# Nanobody design against the copper chaperone PCu(A)C

The site on PCu(A)C from Thalassotalea posed a problem of mixed chemistry. Its strands and loops placed greasy methionines and aromatic rings beside histidines, lysines and exposed backbone, so a binder had to cover nonpolar surface without burying polar groups unpaired. All structures and binding outcomes here came from computation, not measurement.

Target sequence: MKKILSLAFALFTFDIAAHHLIIEQPYAKETIPGSKVNSAYMVINNHSDKSLKLLSVTSPISDRIELHEHTFVDQMMKMQQVDAITIEAGDYVALQPHGYHLMIFKPKQALKAGKEIELSLYFDDGSTATIKVPVVGLSKKSNP

Starting nanobody: EVQLVESGGGLVQAGGSLRLSCVASGIIIEFQVMAWYRQPPGNERDWVATIDGGTTKYADSVKGRFTVSRDNAKNTLYLQMNSLEPEDTATYYCWDVWFDIWGQGTLVTVSS

Modelled complex:
């Protein structure tokens, strides 16, 4: 009987770890006139004991959403598409300006501040996260 | 280091002209989507113009008076401002849309 309680505690710990993928602080920037591209950002927390890879993102608002990274090559900032974004076990990845981010090409309608878009994220373990992403304005106070 | 640096602002009388420059370093702007914004004193930043490849677009308030262009050899974005009005008084910023990098701004004051 005491051995069964130890097993149940371990299973309960596993059940808590099953809430292991959390997406926080999602936002997309509003569309500016004359541009056919938008960006989206978030924090992806992996509370599990296994690495996860974000493989793709889809949305009703665009037929083409790509995973991108800002990197430095020969002291020049470059933007390039990546095939996946790895979130190590027990770690997080920030999709943020000047780092990893989502590029939304040719949205079917302009993204307006105060509205939402929907994103569906697909991971290498076959899981999917569908989130509502607020659109924020571009007239923010700039950097200090 | 990555920077956009605006220059060419100053005091000008209504009806005058100015050309603003935005010099980029640490990035190449030739194929970027670039924009000009302005912030009138005590107000939010307003969109002025966008250049994407060979395509330009302008806010209605500046159309026909302002021209955005770039010199790829100098890695520089320009805003030619003609027929200036007191309502054009603002700090002007350039923005690389793809990299989300802003310049520090240059002040334009148009007196009557």
């Amino acid at each position: 009987m005491k051995k069964i309680l130890s097993l149940a505690f371990a299973l309960f710990t596993f059940d808590i770890a099953a809430h292991h993928l959390i997406i926080e602080q999602p936002y997309a920037k509003e569309t500016i006139p004359g541009s056919k591209v938008n960006s989206a950002y978030m924090v992806i927390n992996n509370h599990s004991d296994k690495s996860l890879k974000l493989l793709s993102v889809t949305s009703p608002i665009s037929d083409r959403i790509e995973l991108h990274e800002h990197t430095f090559v020969d002291q020049m900032m470059k933007m390039q598409q990546v095939d996946a974004i790895t979130i190590e076990a027990g770690d997080y990845v920030a999709l943020q300006p000047h780092g990893y981010h989502l590029m939304i090409f040719k949205p079917k309608q302009a993204l307006k501040a105060g509205k939402e878009i929907e994103l569906s994220l697909y991971f290498d373990d076959g899981s999917t996260a569908t989130i509502k992403v607020p659109v924020v304005g571009l007239s923010k106070k700039s950097n200090p | 280091e990555v920077q956009l640096v605006e220059s060419g602002g100053g005091l000008v009388q209504a009806g005058g002209s100015l050309r603003l420059s935005c010099v980029a370093s640490g990035i190449i702007i030739e194929f970027q989507v670039m924009a000009w914004y302005r912030q009138p004193p005590g107000n939010e930043r307003d969109w002025v113009a966008t250049i994407d490849g060979g395509t330009t677009k302008y806010a209605d308030s500046v159309k026909g008076r302002f021209t955005v262009s770039r010199d790829n050899a100098k890695n520089t974005l320009y805003l030619q401002m003609n027929s200036l009005e007191p309502e054009d008084t603002a700090t002007y910023y350039c923005w690389d849309v793809w990299f989300d990098i802003w310049g520090q701004g240059t002040l334009v004051t148009v007196s009557s």

Residues were numbered sequentially along each chain, not by an antibody scheme. Every substitution was in the nanobody, and each mutant was compared with the parent sequence, meaning the best design up to that point.

## 1. Trp98Tyr and Phe99Ser

With Trp98Tyr and Phe99Ser in CDR3, predicted binding was essentially unchanged. Tyr98 kept tryptophan's contacts with target Val37 and Met79, reached Met103 and added a backbone hydrogen bond to His70. Ser99 gave up phenylalanine's packing on target His70 and Met77 through Met79. Gains may have offset losses, and the parent sequence was retained.

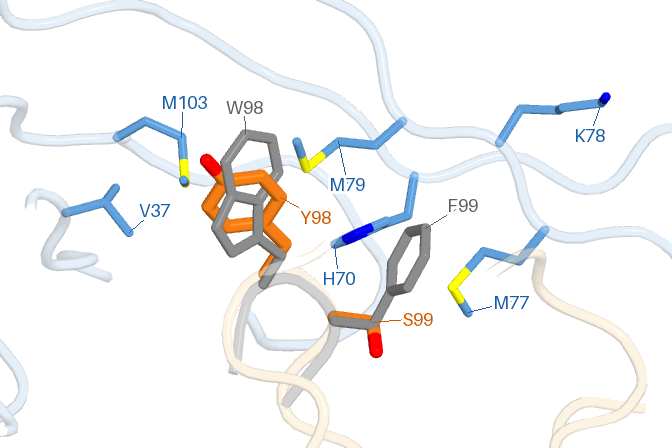
Trp98Tyr and Phe99Ser near target Val37, His70 and Met79, with old side chains gray, new ones orange and target residues blue. Dashes in these pictures mark polar contacts in a single prediction; a bond that most other predictions lack is treated as absent in the text.

## 2. Val33Asn and Lys57Arg

Val33Asn with Lys57Arg was predicted to be harmful and was dropped. In CDR1, Asn33 hydrogen-bonded to target Ser35, which valine had only grazed. In CDR2, Arg57 lost lysine's contact with target Pro33 and brought its positive charge near Lys36, possibly outweighing that gain.

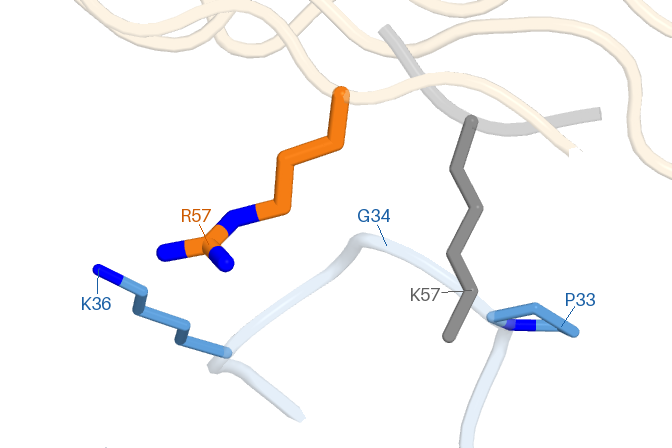
Lys57Arg beside target Pro33, Gly34 and Lys36.

## 3. Gly26Lys and Val33Thr

The modelled interaction got stronger with Gly26Lys and Val33Thr, and this mutant became the parent sequence. CDR1 position 26 kept its backbone hydrogen bond to target Met77. Threonine, similar to valine in shape but carrying a hydroxyl, settled against the polar target Ser35, while the nanobody's Trp98 gained contact with target Phe105. Neither substitution was tested alone.

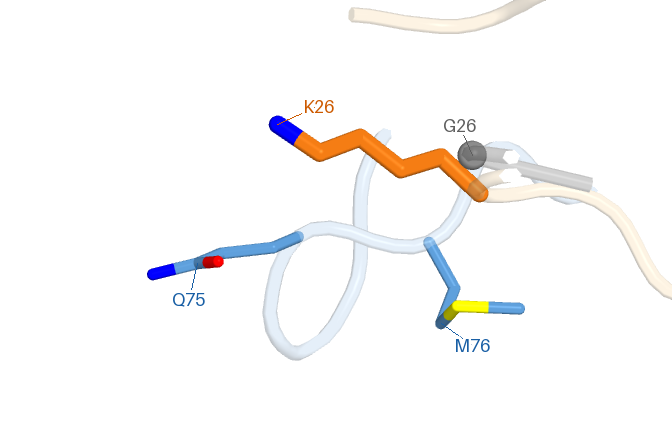
Gly26Lys near target Gln75 and Met76.

## 4. Lys26Ile, Ile27Leu, Thr50Leu and Asp100Arg

Together, Lys26Ile, Ile27Leu, Thr50Leu and Asp100Arg were predicted to be very damaging and were discarded. No reliable complex emerged, so only the old contacts offered clues. Leucine could not supply the hydrogen bond from CDR2's Thr50 to the backbone of target Pro33. Arginine reversed the charge of CDR3's Asp100, which had formed a salt bridge with target Lys29.

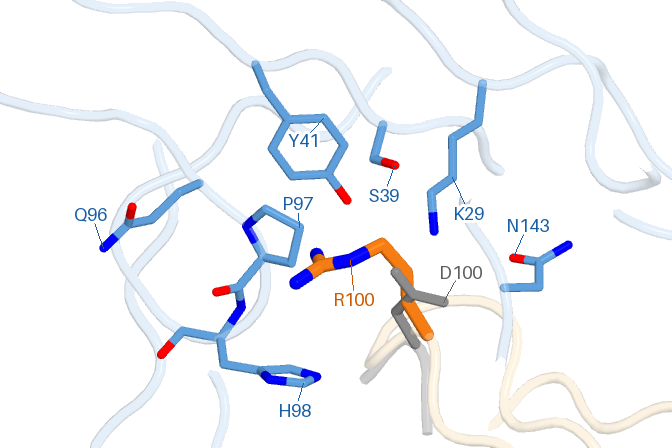
Asp100Arg laid onto the parent's pose, near target Lys29, Tyr41 and His98.

## 5. Trp95Phe, Trp98Thr, Phe99Glu and Asp100Gln

Predicted binding was greatly reduced by Trp95Phe, Trp98Thr, Phe99Glu and Asp100Gln, so none was kept. The nanobody shifted position, and Phe95 lost target Ile32. Threonine was probably too small to replace Trp98 against target Val37, Met79, Met103 and Phe105. Glu99 hydrogen-bonded to target His70, but neutral Gln100 could not form the salt bridge with Lys29.

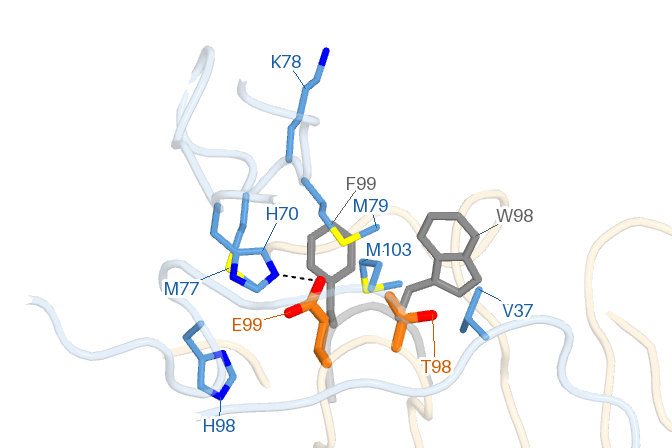
Trp98Thr and Phe99Glu among target Val37, His70, Met79 and Met103.

## 6. Ile27Val and Thr50Pro

Ile27Val plus Thr50Pro was expected to reduce affinity sharply and was rejected. The shorter Val27 only brushed target Met77, where isoleucine had packed. Pro50 touched target Ile32 but, having no hydrogen-bond donor, lost the link to the Pro33 backbone, along with packing on Gly34. The nanobody's Thr33 also left target Ser35.

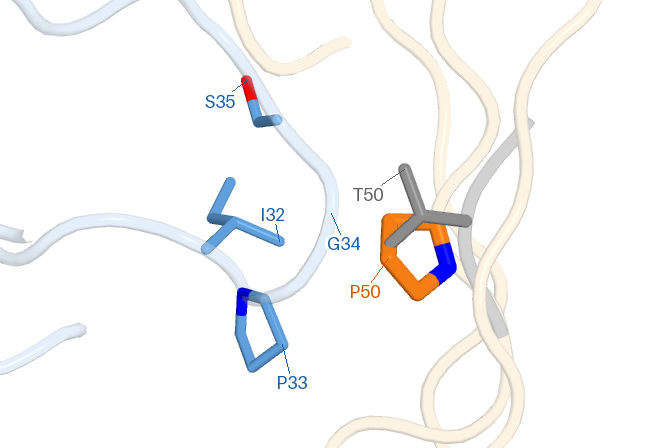
Thr50Pro at the target loop from Ile32 to Ser35.

## 7. Thr50Asp and Ile101Val

The modelled interaction became much weaker with Thr50Asp and Ile101Val, and the parent sequence stood. The mutant could not be placed with confidence. CDR3's Ile101 had made only marginal contact with target Met77 and His98, so suspicion fell on Asp50: a carboxylate cannot donate a hydrogen bond to a backbone carbonyl, as threonine presumably had at target Pro33.

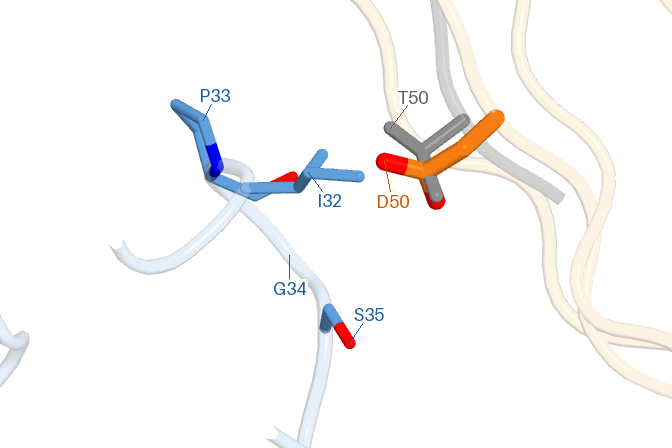
Thr50Asp beside target Ile32, Pro33, Gly34 and Ser35.

## 8. Ile27Thr, Thr33Asp, Phe99Met and Asp100Asn

The combination of Ile27Thr, Thr33Asp, Phe99Met and Asp100Asn was predicted to be highly harmful and was set aside. Asp33 hydrogen-bonded to target Ser35, and Met99 preserved phenylalanine's packing. However, Asn100 lost the salt bridge to target Lys29, and positions 99 and 100 both lost backbone bonds to target His98. Thr27 loosened from target Met77, as did the backbone of neighboring Lys26.

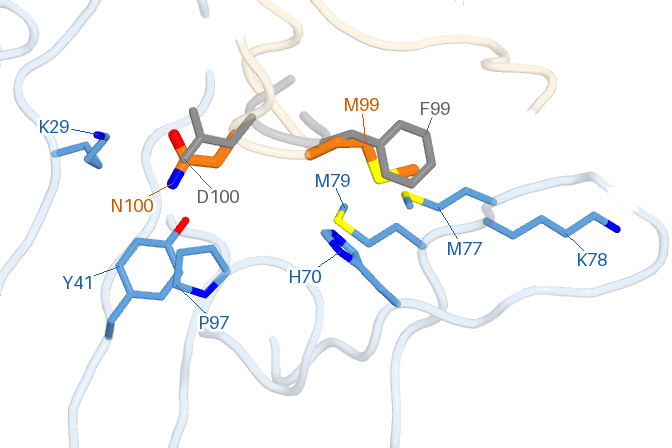
Phe99Met and Asp100Asn near target Lys29, Tyr41, His70 and Met77.

## 9. Thr33Glu and Lys57Gln

Thr33Glu and Lys57Gln brought a large drop in predicted binding and were not adopted. Glu33 added a hydrogen bond to target Ser35, and Gln57 made one to the Gly34 backbone while losing Pro33. The contacts did not readily explain so large a fall, although new hydrogen bonds often gain little because they replace bonds to water.

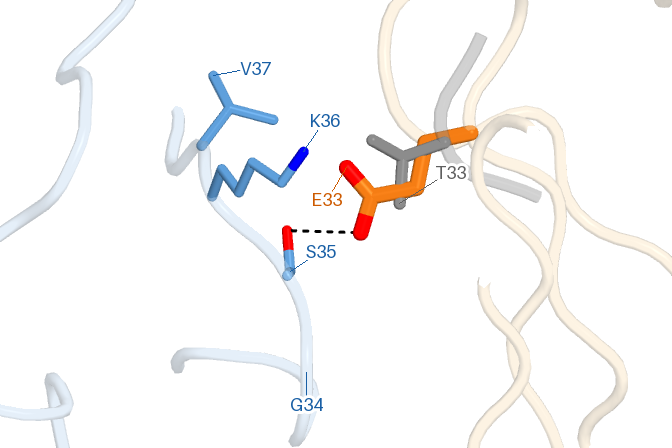
Thr33Glu near target Gly34, Ser35, Lys36 and Val37.

## 10. Thr33Pro and Phe99Leu

Thr33Pro with Phe99Leu was predicted to be severely damaging, leaving the parent sequence in place. Pro33 scarcely reached target Ser35 and may have distorted CDR1. Leu99 rested on target His70 and His98 but gave up Met77 through Met79 and the backbone bond to His98.

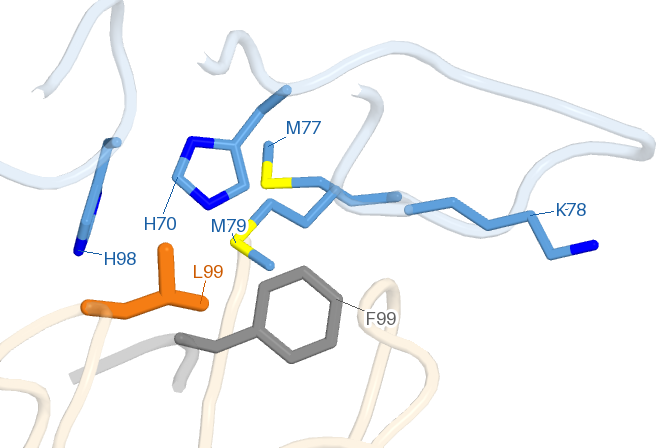
Phe99Leu among target His70, Met77, Met79 and His98.

## 11. Lys26Gly, Phe31Gly, Gln32Asp and Phe99Asn

Lys26Gly, Phe31Gly, Gln32Asp and Phe99Asn were together expected to enhance affinity, and all were carried forward. The restored Gly26 kept the backbone bond to target Met77, while CDR1 positions 31 and 32 made no lasting contact before or after. Asn99 traded broad packing for a hydrogen bond to target His70 and held the backbone bond to His98. A compact amide plausibly suited this histidine-rich patch, though the CDR1 substitutions could have contributed indirectly.

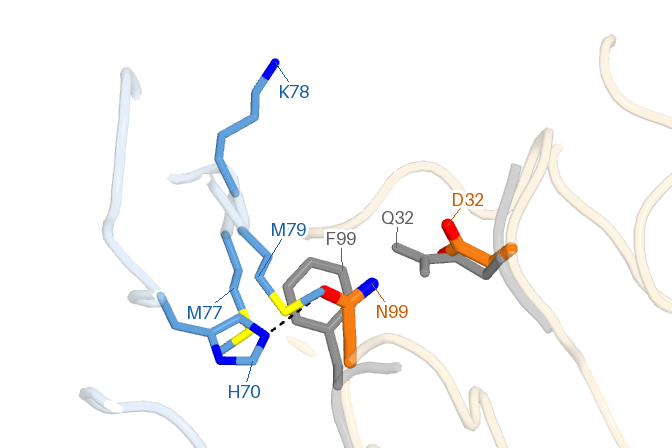
Phe99Asn and Gln32Asp, shown with target His70, Met77, Lys78 and Met79.

## 12. Thr33Met and Lys57Glu

Predicted binding fell steeply with Thr33Met and Lys57Glu, and both were abandoned. Met33 extended from target Ser35 to Lys36 and Val37, and Glu57 exchanged packing on target Pro33 and Gly34 for a salt bridge with Lys36. Meanwhile, the nanobody's Thr50 and Asp52 lost their hydrogen bonds to this loop's backbone, suggesting that the new contacts disturbed the existing fit.

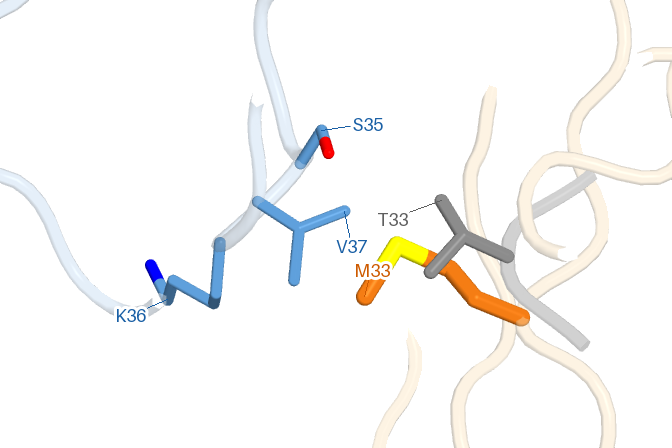
Thr33Met against target Ser35, Lys36 and Val37.

## 13. Ile27Leu and Val97Ile

Ile27Leu and Val97Ile were predicted to be advantageous and entered the parent sequence. Leu27 touched target Met77 more lightly than isoleucine had, while CDR3's Ile97 stayed on target Ile32 with one more carbon. The nanobody's Tyr37, Trp98 and Asn99 gained contacts with target Ile32, His68 and Met77, respectively, hinting at a snugger overall fit.

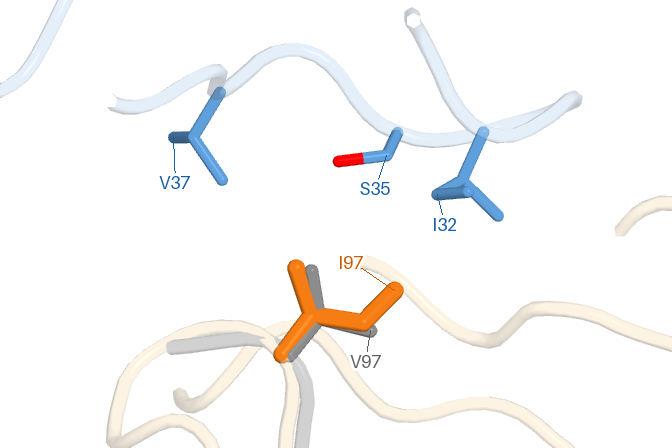
Val97Ile near target Ile32, Ser35 and Val37.

## 14. Ile97Trp and Asn99His

The pair Ile97Trp and Asn99His made the modelled interaction far weaker and was rejected. The large indole left target Ile32 for Val37, Asn38, Ser39 and Met103, apparently crowding the nanobody's Trp98, which lost target Val37 and His68. His99 lacked asparagine's hydrogen bond to target His70.

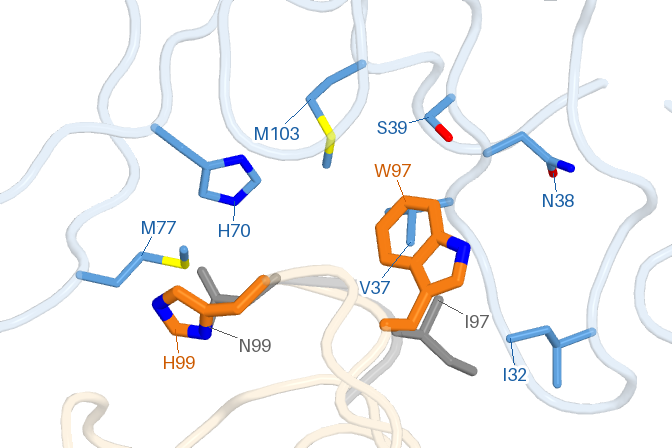
Ile97Trp and Asn99His among target Ile32, Val37, His70 and Met103.

## 15. Gly26Thr and Asp52Trp

Gly26Thr with Asp52Trp was expected to reduce affinity greatly and was not kept. No dependable binding arrangement was found. CDR2's Asp52 had hydrogen-bonded to the backbone of target Lys36, where tryptophan may have been too bulky. Branched Thr26 might also have strained the backbone pairing with target Met77.

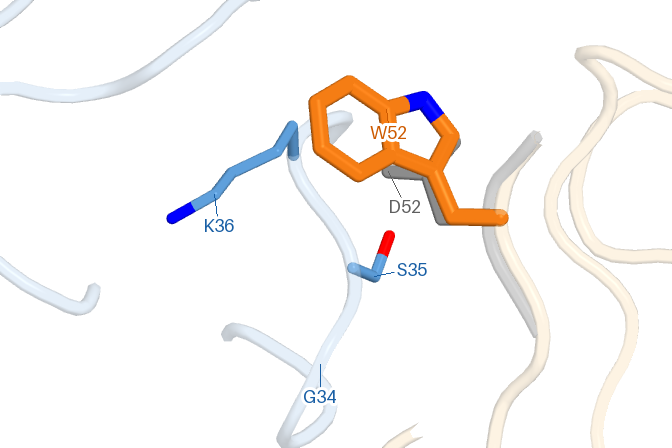
Asp52Trp laid onto the parent's pose, beside target Gly34, Ser35 and Lys36.

## 16. Gly54Ser and Asn99His

Gly54Ser and Asn99His were predicted to be harmless but offered no advantage, so the parent sequence remained. CDR2 position 54 had no persistent target contact either way. His99 stayed on target Met77 but lost the hydrogen bonds to His70 and His98. Those bonds therefore seemed dispensable here, pointing to Ile97Trp as the likelier problem in mutant 14.

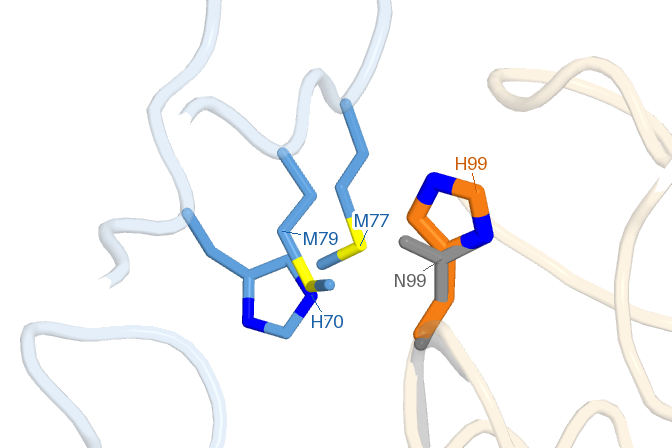
Asn99His near target His70, Met77 and Met79.

## 17. Gly26Tyr and Asn99Gln

With Gly26Tyr and Asn99Gln, predicted binding was much reduced, and the mutant was dropped. Gln99 preserved all of asparagine's contacts. Tyr26 packed on target Met77 but lost the backbone bond to it, and the nanobody's Ile28 and Trp98 lost target Met76 and His68, respectively. Displacement of CDR1 was a plausible cause.

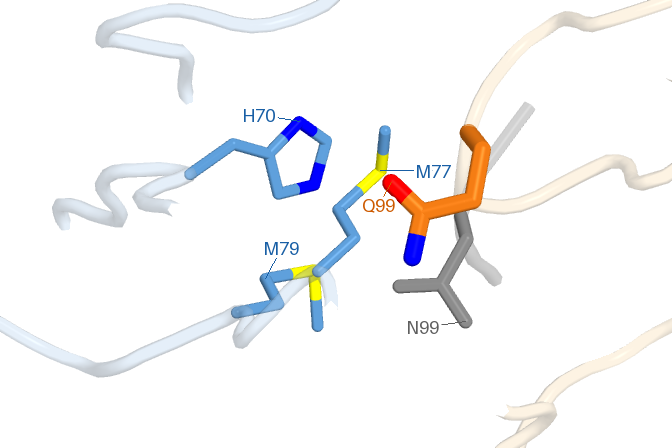
Asn99Gln near target His70, Met77 and Met79.

## 18. Trp95Leu and Ile101Leu

Trp95Leu and Ile101Leu were predicted to be helpful and were kept. Both reduced direct contact: Leu95 left target Leu138 and only grazed Ile32, while Leu101 left Met77 and only grazed His98. The nanobody's Asp52 also lost its bond to target Lys36. However, Asp100 gained packing on target Lys29 and a hydrogen bond to Tyr41, so the substitutions may have let CDR3 seat better.

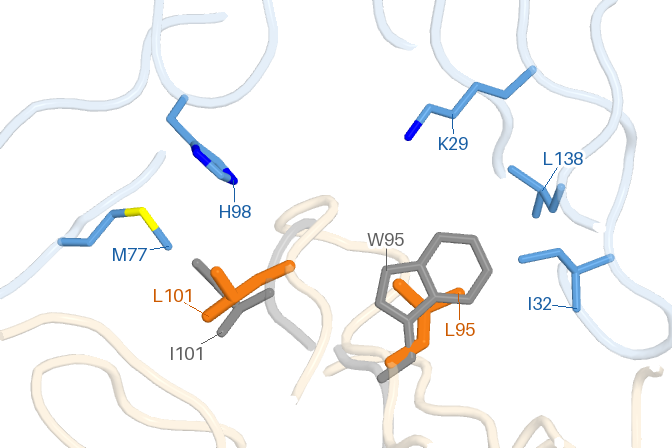
Trp95Leu and Ile101Leu with target Lys29, Ile32, Met77, His98 and Leu138.

## The resulting design

Mutant 18 was the best overall, with a confidently modelled interface and predicted binding far better than at the start. It carried Ile27Leu, Phe31Gly, Gln32Asp, Val33Thr, Trp95Leu, Val97Ile, Phe99Asn and Ile101Leu.

Final nanobody: EVQLVESGGGLVQAGGSLRLSCVASGLIIEGDTMAWYRQPPGNERDWVATIDGGTTKYADSVKGRFTVSRDNAKNTLYLQMNSLEPEDTATYYCLDIWNDLWGQGTLVTVSS

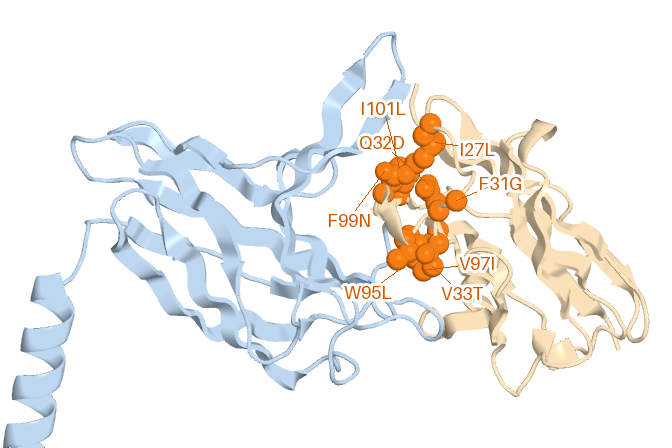
The final complex, with the target pale blue, the nanobody pale orange and side chains that differ from the start as orange spheres.

## What the predictions favored at this site

Because substitutions were always combined, preferences at single positions remained inferences. In CDR3, the predictions favored an aromatic residue at 98 against target Val37, Met79 and Met103, and aspartate at 100 facing target Lys29 and Tyr41. A medium aliphatic residue at 97 suited target Ile32. Position 99 accepted asparagine, serine or histidine near target His70, and leucine sufficed at 95 and 101.

In CDR1, they favored backbone pairing from position 26 to target Met77, which glycine and lysine both allowed, with aliphatic residues at 27 and 28 against target Met77 and Met76. The target loop from Pro33 to Ser35 was best met by the nanobody's Thr33, Thr50 and Lys57, with framework Trp47 alongside.

The predictions argued against removing the charge at 100, the hydroxyl at 50 or the ring at 98, and against bulky aromatics at 26, 52 or 97. Extra hydrogen bonds or a salt bridge from 33 and 57 never improved predicted binding, suggesting that a close fit to that loop mattered more than added polar contacts.